# Edits to a Minibinder Against the Chemotaxis Protein CheW

The target is the bacterial chemotaxis protein CheW.

Target sequence: MEEIRAREGKYLTFSMNGEEYGIGILKVKEIIGMMPITPVPKTPEFVKGVINLRGRVIPVIDLRLRFRMPTTDYTERTCIIVVEVGTSTGKIQMGIIVDSVSEVANIKSGEIEDPPSFGTSVDTDYILGMAKVDGGVKILLDIDRVLTEGERELLQQAV

Starting binder sequence: SSSFEDELEELYDQFDKEFEEIRKRFPDKNPKDYKELFKELSELFKEFRKNVEELEEEEEEEE

Predicted complex (target, then binder):
């Protein structure tokens, strides 16, 4: 019951690899268009590098690479969602490359189902649930859990 | 419910109105406007987050 109540609310929805995803809008700091990304050596391939956002150095990641999904070329709809995620020592900002931003959806607890389990080959700790809205399914992400604690610490070191 | 819940719902309603106004000004078929669209969405999200945080602080101070 507490988990269901924690999951309902407003979500920014976006497309990544042909699927719809959502993150809570209170985690979103801003949305920006693609800009030059400076690669950082000795980082995992899903860490595309860093950007200079008005004097702040923000790491940028591609979740498709993190989850070993196919990638597609960037378009004029491609953007970076800057989010704030928790760590054991505070909060960090990171950019997430998405194919397009869709809308903001009000998602109620009755529309959310737990993610399906497919044994040990599927890691769903980062999925809050599956929202069935508007005749489709949106994958609700817990942005604090899409990276491991060690991966979040790596991002803090890269900036 | 409480006045906090009523005020929070008002913030959500105002957010929805402003989001729809932005969508009306930036139809999907005009890609040269994406930079301005992203800027306006960012301002909306920033203001919404600030207002929710202020409302939560007020609730804590009253209790």
């Amino acid at each position: 019951m507490e988990e269901i109540r924690a999951r309902e609310g407003k979500y920014l929805t976006f497309s990544m690899n042909g699927e719809e995803y959502g993150i809570g809008i209170l985690k979103v700091k801003e949305i920006i268009g693609m800009m030059p990304i400076t690669p950082v050596p000795k980082t995992p391939e899903f860490v595309k590098g860093v950007i200079n956002l008005r004097g702040r150095v923000i790491p940028v990641i591609d979740l498709r690479l993190r989850f070993r999904m196919p990638t597609t070329d960037y378009t004029e709809r491609t953007c970076i969602i800057v989010v704030e995620v928790g760590t054991s020592t505070g909060k960090i900002q990171m950019g997430i490359i998405v194919d397009s931003v869709s809308e903001v959806a009000n998602i109620k607890s009755g529309e959310i189902e737990d993610p399906p389990s497919f044994g040990t080959s599927v890691d769903t700790d980062y999925i809050l649930g599956m929202a069935k809205v508007d005749g489709g399914v949106k994958i609700l992400l817990d942005i604090d859990r899409v990276l491991t604690e060690g991966e979040r610490e790596l991002l803090q070191q890269a900036v | 419910s409480s006045s906090f819940e009523d005020e929070l719902e008002e913030l959500y309603d105002q957010f929805d109105k402003e989001f729809e106004e932005i969508r009306k000004r930036f139809p999907d078929k005009n890609p040269k406007d994406y930079k301005e669209l992203f800027k306006e969405l960012s301002e909306l999200f920033k203001e919404f987050r600030k207002n929710v945080e202020e409302l939560e602080e007020e609730e804590e101070e009253e209790e």

Both the structures and the outcomes described here are computed by a structure prediction model, and no experiment has tested them.

1. The first round edits the starting design at two helix 2 positions, Phe38Ala/Leu41Lys. Phe38 packs against the target's Ile31, Ile32, Gly33 and Cys79, and Leu41 against the target's Ile31. Flag on Phe38Ala/Leu41Lys: large predicted affinity loss, so the working design stays as it is. The model settles on no reliable placement for either new side chain. A likely reason is that alanine gives up most of the bulk at 38 while lysine brings charge to a greasy patch, though the two effects cannot be separated.

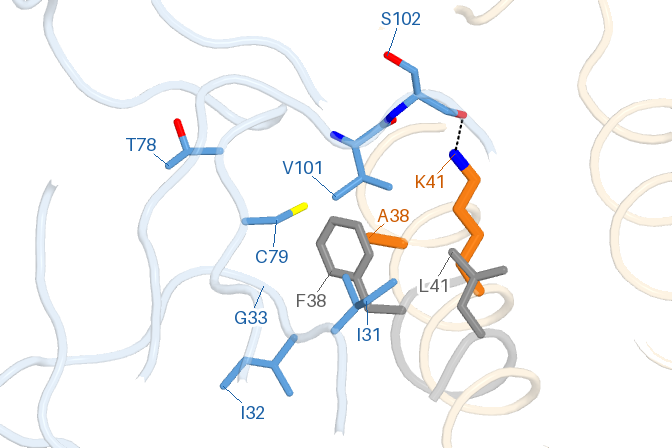
Phe38Ala/Leu41Lys near the target's Ile31, Ile32 and Cys79, with the old side chains gray, the new ones orange and the target's residues blue. The close-ups each come from a single predicted structure, whose polar contacts are dashed; the text goes by what most predictions agree on, which may be fewer bonds.

2. The next edit is Arg49Asp, late in helix 2. Arg49 lies against the target's Leu26 and Lys29, and its positive charge sits close to that of Lys29. Scoring Arg49Asp suggests unchanged predicted binding to the target, and the edit is not carried forward. Asp49 forms a salt bridge with the target's Lys29 but no longer reaches Leu26. Elsewhere, Ser42 loses its hydrogen bond to the backbone of the target's Ile31, and the backbone of Asp28 loses its bond to Arg77. The better charge match is probably offset by these losses.

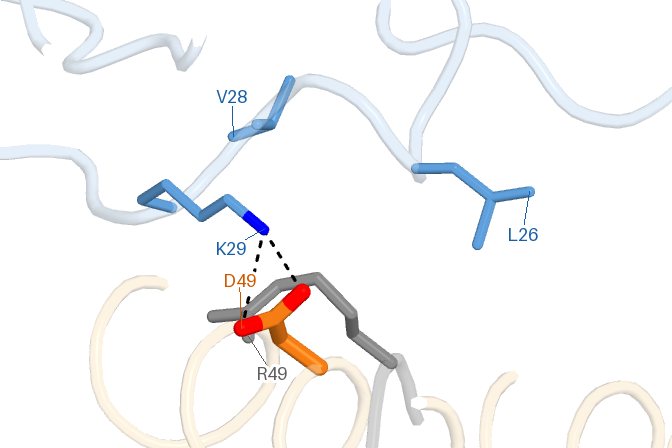
Arg49Asp beside the target's Leu26, Val28 and Lys29.

3. Round 3 makes one edit in the middle of helix 2, Phe45Tyr. Phe45 packs against four hydrophobic target residues: Leu12, Val28, Ile31 and Val104. The predicted affinity conferred by Phe45Tyr trails that of the working design by a wide margin, and Phe45 is kept. The tyrosine has no dependable modelled position, so its contacts cannot be read. The rings are nearly the same size, which points to the added hydroxyl as the likely problem in such greasy surroundings.

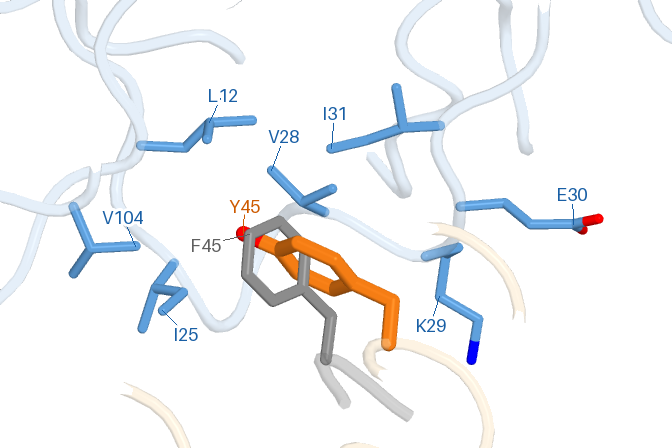
Phe45Tyr among the target's Leu12, Val28, Ile31 and Val104.

4. Two more phenylalanines become tyrosines in Phe15Tyr/Phe48Tyr, one on each helix. Phe15, in helix 1, packs against the target's Lys10, Ile25 and Val104; Phe48, in helix 2, covers the target's Ile25 and Leu26. Flag on Phe15Tyr/Phe48Tyr: large predicted affinity loss, and neither edit is kept. Neither tyrosine is placed with confidence. Both hydroxyls would enter mostly hydrophobic surroundings, which probably costs binding, but the round cannot say which position matters more.

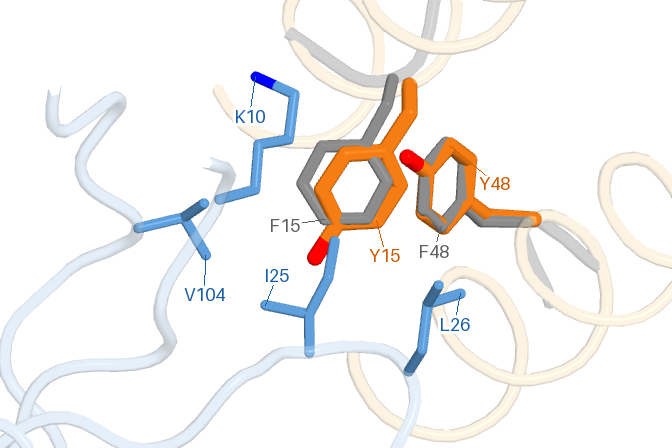
Phe15Tyr/Phe48Tyr near the target's Lys10, Ile25, Leu26 and Val104, with the variant laid onto the earlier design's pose.

5. Position 45 is edited again, this time as Phe45Arg. The phenylalanine still fills the space between the target's Leu12, Val28, Ile31 and Val104. Scoring Phe45Arg suggests much poorer predicted binding to the target, and the working design is unchanged. No trustworthy pose emerges for the arginine. A full positive charge is likely to be even less at home than a hydroxyl among these hydrophobic side chains.

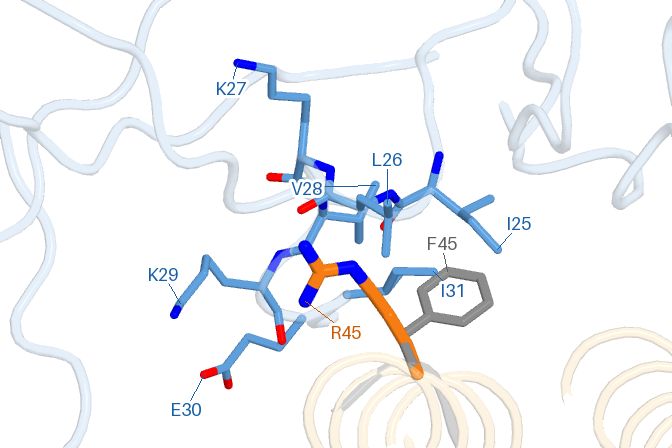
Phe45Arg near the target's Ile25, Val28 and Ile31, with the variant laid onto the earlier design's pose.

6. Round 6 edits two neighbors in helix 2, Leu41Tyr/Ser42Lys. Leu41 rests on the target's Ile31. Ser42 packs on the target's Glu30, and its side chain hydrogen-bonds to the backbone of Ile31. The predicted affinity conferred by Leu41Tyr/Ser42Lys trails that of the working design, so both original residues stay. The new side chains are not confidently located. Both are much larger than the ones they replace, and crowding is a plausible cause, with the blame unassigned between them.

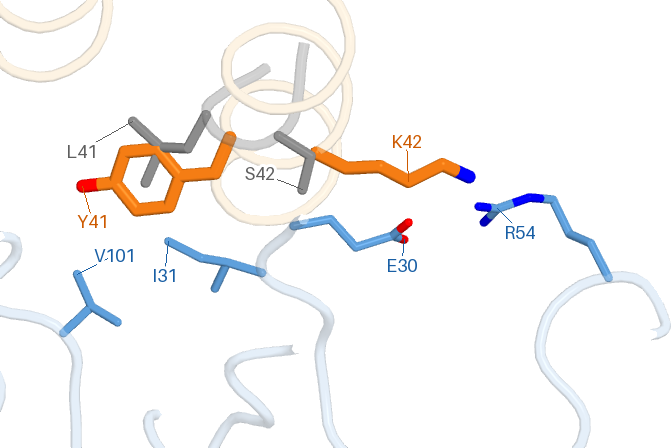
Leu41Tyr/Ser42Lys near the target's Glu30, Ile31, Arg54 and Val101.

7. Here the edits are Tyr12Phe in helix 1 and Asp28Gln in the loop between the helices. Tyr12 packs on the target's Lys10, while the backbone of Asp28 hydrogen-bonds to the target's Arg77. Flag on Tyr12Phe/Asp28Gln: predicted no-op for affinity, and the working design stands. Phe12 adds contacts with the target's Ile25 and Leu26, and Gln28 keeps the backbone bond. Meanwhile Phe38 loses its contact with Ile31, and Ser42 exchanges its bond to the Ile31 backbone for one to Glu30. Gains and losses seem to balance.

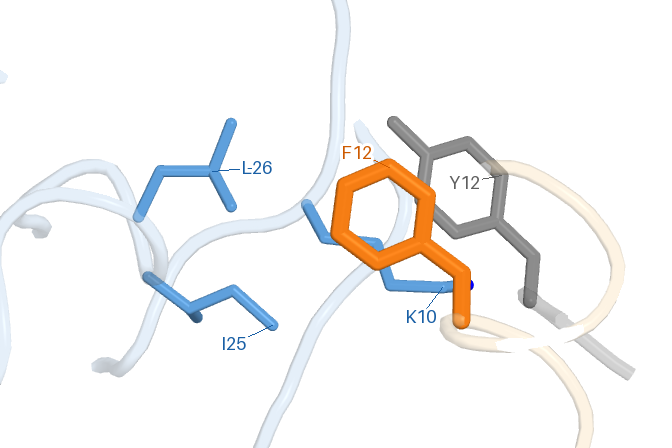
Tyr12Phe near the target's Lys10, Ile25 and Leu26.

8. Phe45Tyr returns in company with Arg49Val, both in helix 2. Phe45 has the same four hydrophobic neighbors as before, and Arg49 lies on the target's Leu26 and Lys29. Scoring Phe45Tyr/Arg49Val suggests poorer predicted binding to the target, and neither edit is adopted. Neither residue has a pose worth interpreting. The tyrosine hydroxyl remains the likeliest burden, since Phe45Tyr is also unfavorable alone; what valine contributes is unclear.

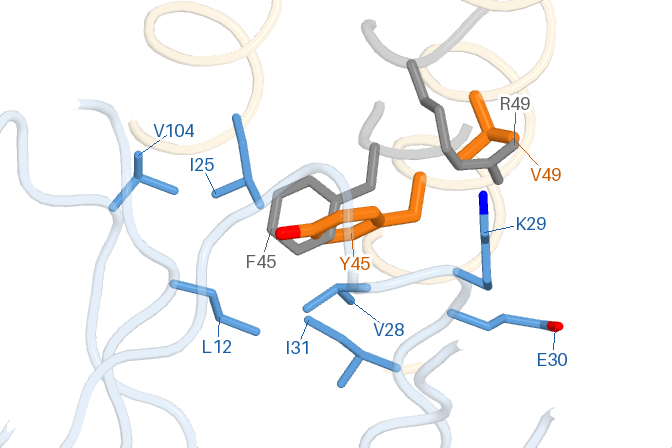
Phe45Tyr/Arg49Val near the target's Leu12, Val28, Lys29 and Ile31.

9. Round 9 returns to position 12 in helix 1 with Tyr12Glu. In the working design, Tyr12 touches only the target's Lys10. The predicted affinity conferred by Tyr12Glu exceeds that of the working design by a wide margin, and Glu12 is carried forward. It packs on the target's Lys10 and Ile25, while nearby Asp13 gains a salt bridge with Lys10 and Phe19 reaches Leu12. The hydrogen bond from Ser42 to the Ile31 backbone is lost. A charged side chain probably suits the surroundings of Lys10 better than an aromatic ring does.

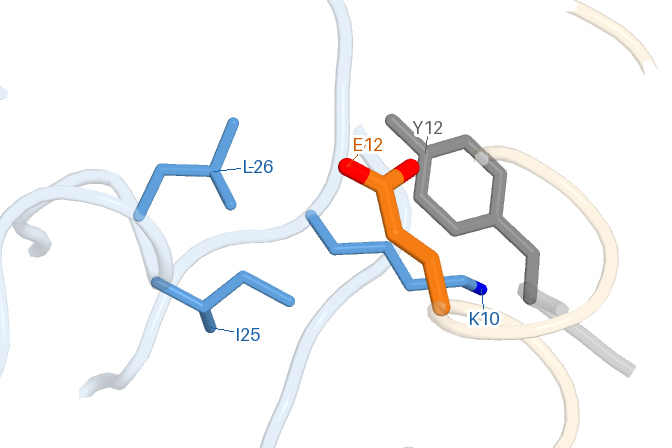
Tyr12Glu near the target's Lys10, Ile25 and Leu26.

10. From this new working design, the edits are Glu12Ile in helix 1 and Pro31Arg in the loop. Glu12 packs on the target's Lys10 and Ile25, and Pro31 on the target's Glu76. Flag on Glu12Ile/Pro31Arg: predicted affinity loss, so Glu12 and Pro31 remain. Both new residues touch the same target residues as their predecessors, but Asp13 loses its salt bridge with Lys10. Removing the charge at position 12 may be part of the cause, although Pro31Arg could also contribute.

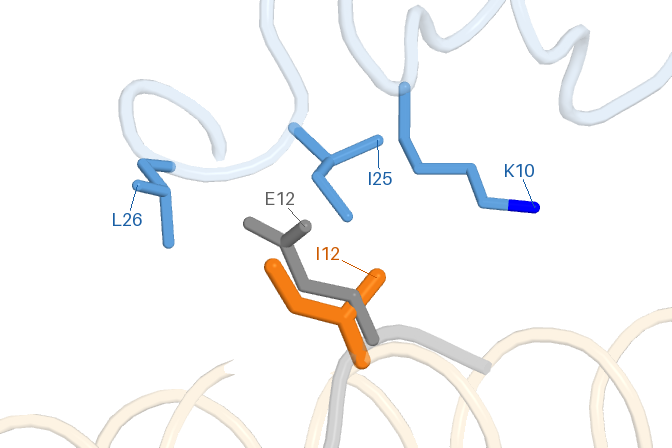
Glu12Ile near the target's Lys10, Ile25 and Leu26.

11. Round 11 pairs Phe48Leu with Arg49His in helix 2. Phe48 packs on the target's Ile25 and Leu26. The side chain of Arg49 bonds to the backbone of Leu26 and lies near Val28 and the like-charged Lys29. Scoring Phe48Leu/Arg49His suggests better predicted binding to the target, and both edits enter the working design. Leu48 keeps both hydrophobic contacts, and the side chain of His49 hydrogen-bonds to the backbone of Val28. Phe45 also gains Ile25, while Glu53 loses a salt bridge with Lys29. Leucine is evidently greasy enough for its site, but the gain cannot be divided between the edits.

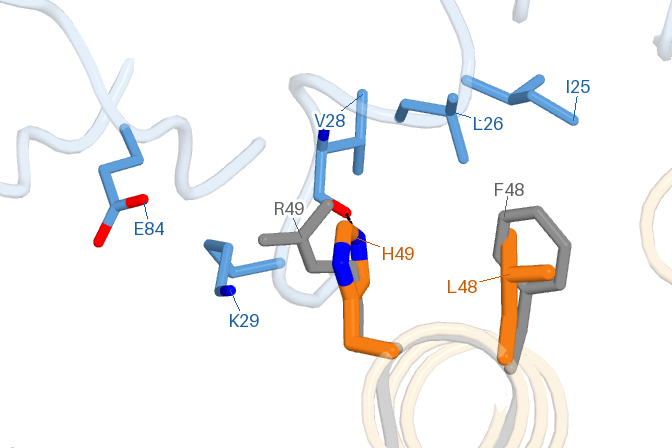
Phe48Leu/Arg49His near the target's Ile25, Leu26, Val28, Lys29 and Glu84.

12. Two adjacent helix 1 residues change in Phe15Tyr/Asp16Ser. Phe15 packs on the target's Ile25 and Val104; Asp16 forms a salt bridge with Lys10 and also touches Val104. The predicted affinity conferred by Phe15Tyr/Asp16Ser trails that of the working design, which is retained. Tyr15 holds no steady contact with the target, and Ser16 still touches Lys10 and Val104 but without the salt bridge. Serine has no charge to pair with lysine, a likely part of the loss alongside the displaced ring.

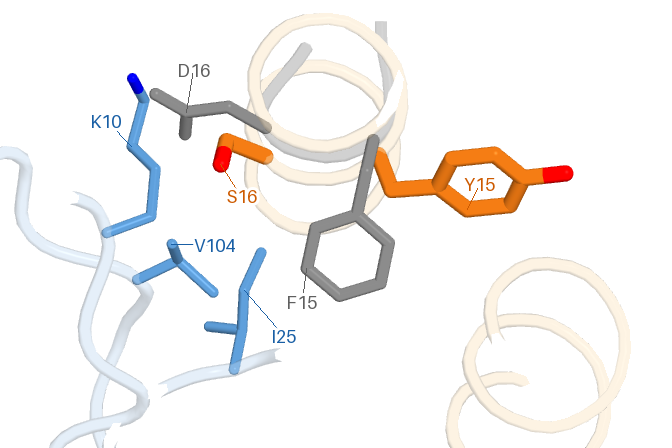
Phe15Tyr/Asp16Ser near the target's Lys10, Ile25 and Val104.

13. The next pair is Phe19His in helix 1 and Phe38Arg in helix 2. Phe19 packs on the target's Leu12, Glu103 and Val104, and Phe38 on Ile31, Ile32, Gly33, Arg77 and Cys79. Flag on Phe19His/Phe38Arg: predicted affinity gain, and both edits are carried forward. The side chain of His19 now bonds to the backbone of Val104, as does that of Arg23. Arg38 still covers Ile31, Ile32 and Cys79, while Asp13 gives up its salt bridge with Lys10. Arginine's long chain probably preserves much of the packing, but neither edit is tested alone.

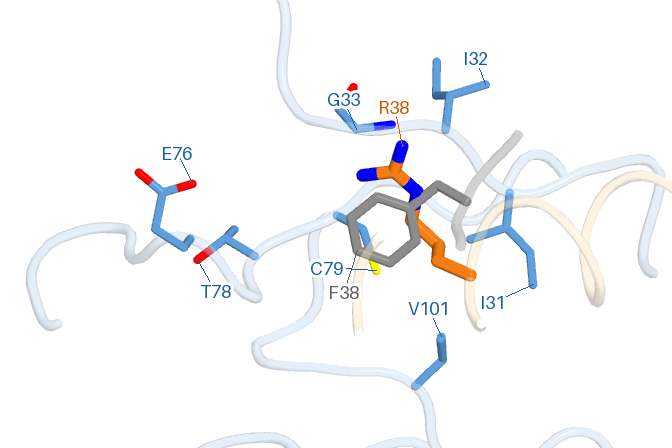
Phe38Arg near the target's Ile31, Ile32, Cys79 and Val101.

14. Round 14 edits Leu41Trp/Phe45Tyr in helix 2. Leu41 only grazes the target's Ile31, Val101 and Ser102, whereas Phe45 packs on Leu12, Ile25, Val28, Ile31 and Val104. Scoring Leu41Trp/Phe45Tyr suggests poorer predicted binding to the target, and the working design is kept. Trp41 makes the same light contacts despite its size, and Tyr45 loses Leu12 and Val104. His19 and Arg23 both drop their bonds to the Val104 backbone. The polar hydroxyl at 45 is a likely contributor; the effect of tryptophan is unresolved.

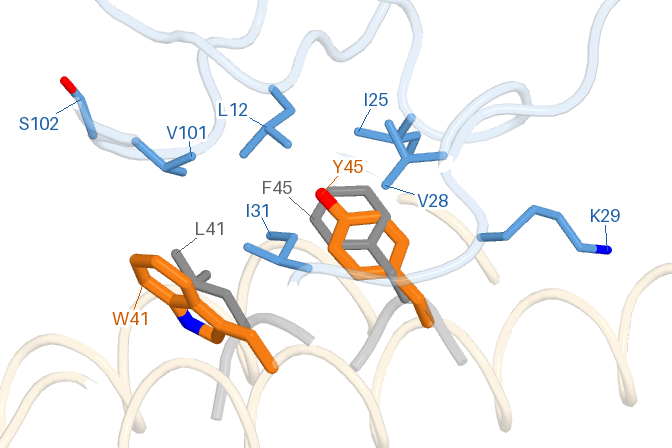
Leu41Trp/Phe45Tyr near the target's Leu12, Ile31, Val101 and Ser102.

15. Position 12 is edited once more, with Glu12Lys in helix 1. In the current working design, Glu12 has only light contact with the target's Lys10 and Leu26. The predicted affinity conferred by Glu12Lys equals that of the working design, and Glu12 stays. Lys12 packs on Leu26 and no longer meets Lys10. With so little contact at the outset, reversing the charge probably has little to disturb.

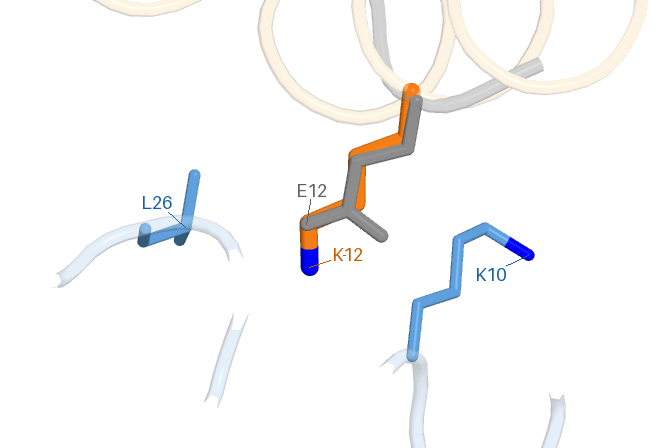
Glu12Lys near the target's Lys10 and Leu26.

16. This round combines His19Thr in helix 1 with Phe45Tyr in helix 2. His19 packs on the target's Glu103 and Val104 and bonds through its side chain to the Val104 backbone; Phe45 has its five hydrophobic neighbors. Flag on His19Thr/Phe45Tyr: large predicted affinity loss, and neither edit is retained. Thr19 keeps only the Val104 packing, Tyr45 loses Val104, and Arg23 loses its bond to the Val104 backbone. Threonine's smaller size may explain the weaker hold at 19, but both edits could be at fault.

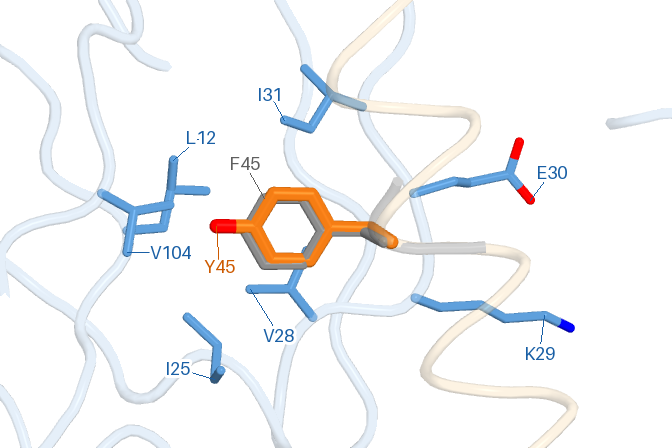
Phe45Tyr, from the round with His19Thr, near the target's Leu12, Ile25, Ile31 and Val104.

17. Ser42Thr/Phe45Tyr comes next, again in helix 2. The side chain of Ser42 bonds to the backbone of the target's Ile31 and packs on that residue, while Phe45 spans Leu12, Ile25, Val28, Ile31 and Val104. Scoring Ser42Thr/Phe45Tyr suggests much poorer predicted binding to the target, and the working design is unchanged. Thr42 keeps the hydrogen bond but not the packing, and Tyr45 loses Val104. Arg23 also loses its salt bridge with Glu103. The hydroxyl at 45 probably hurts again, and threonine's extra bulk may add to it.

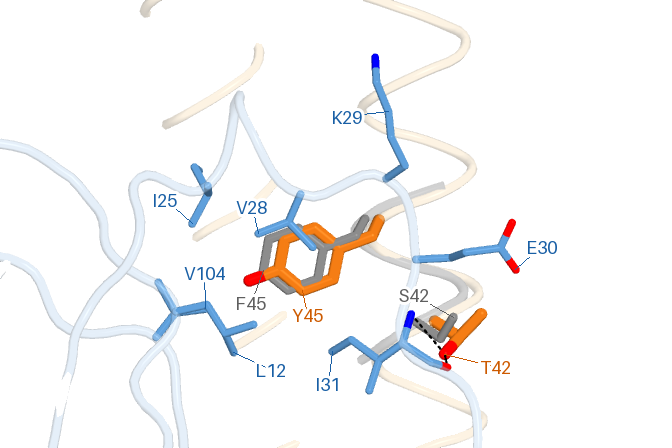
Ser42Thr/Phe45Tyr near the target's Leu12, Val28, Ile31 and Val104.

18. Round 18 applies Phe45Tyr alone to the current working design. Phe45 packs on the target's Leu12, Ile25, Val28, Ile31 and Val104. The predicted affinity conferred by Phe45Tyr trails that of the working design, and phenylalanine stays. Tyr45 keeps every neighbor except Val104, and the side chain of Arg23 loses its bond to the Val104 backbone. As this is a single edit, the loss belongs to it, most likely because the hydroxyl is poorly matched to hydrophobic company.

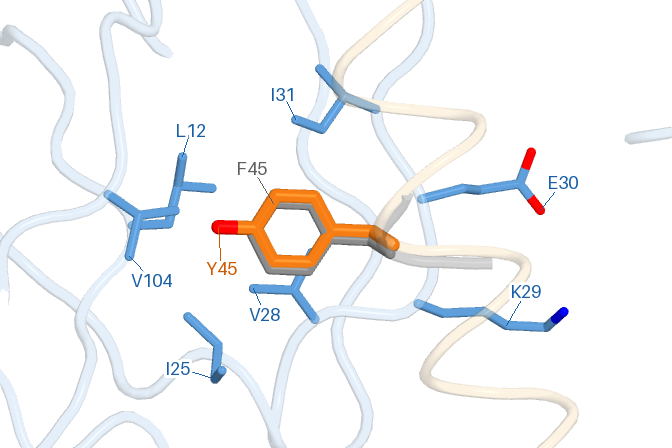
Phe45Tyr near the target's Leu12, Ile25, Val28, Ile31 and Val104.

The best design overall is the one reached in round 13, which carries Tyr12Glu, Phe19His, Phe38Arg, Phe48Leu and Arg49His. It is predicted to bind far better than the starting design, and its modelled interface is confident.

Final binder sequence: SSSFEDELEELEDQFDKEHEEIRKRFPDKNPKDYKELRKELSELFKELHKNVEELEEEEEEEE

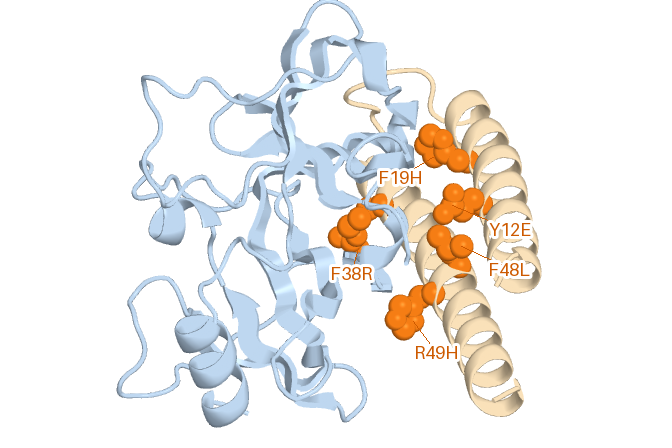
The whole final complex, with the target pale blue, the binder pale orange and the side chains that differ from the start shown as orange spheres.

What the predictions favor for CheW is a hydrophobic core with polar and charged partners around it. Position 45 is the clearest case: it needs phenylalanine against the target's Leu12, Ile25, Val28, Ile31 and Val104. Tyrosine is unfavorable there alone in two different backgrounds, and arginine is also strongly unfavorable. Phenylalanine at 15 and a greasy residue at 48, where leucine serves well, appear to support this core. Tyrosine at either position appears only in losing combinations, so its separate cost is uncertain.

Around the core, position 12 favors a charged side chain over tyrosine; lysine later matches glutamate, so the sign of the charge seems not to matter much in the final setting. An acid at 16 pairs with the target's Lys10, and losing it coincides with a predicted loss. At 38, a long arginine is compatible with the Ile31, Ile32 and Cys79 surface, whereas alanine appears only in a poor pair. Histidine at 19 and serine at 42 both bond to the target's backbone, and their tested replacements fare badly, though always alongside another edit. Position 49 is more tolerant: aspartate is neutral, and histidine belongs to a favorable pair.

The main things to avoid are a hydroxyl or charge at 45, and bulky replacements at 41 and 42, with less certainty about the latter two.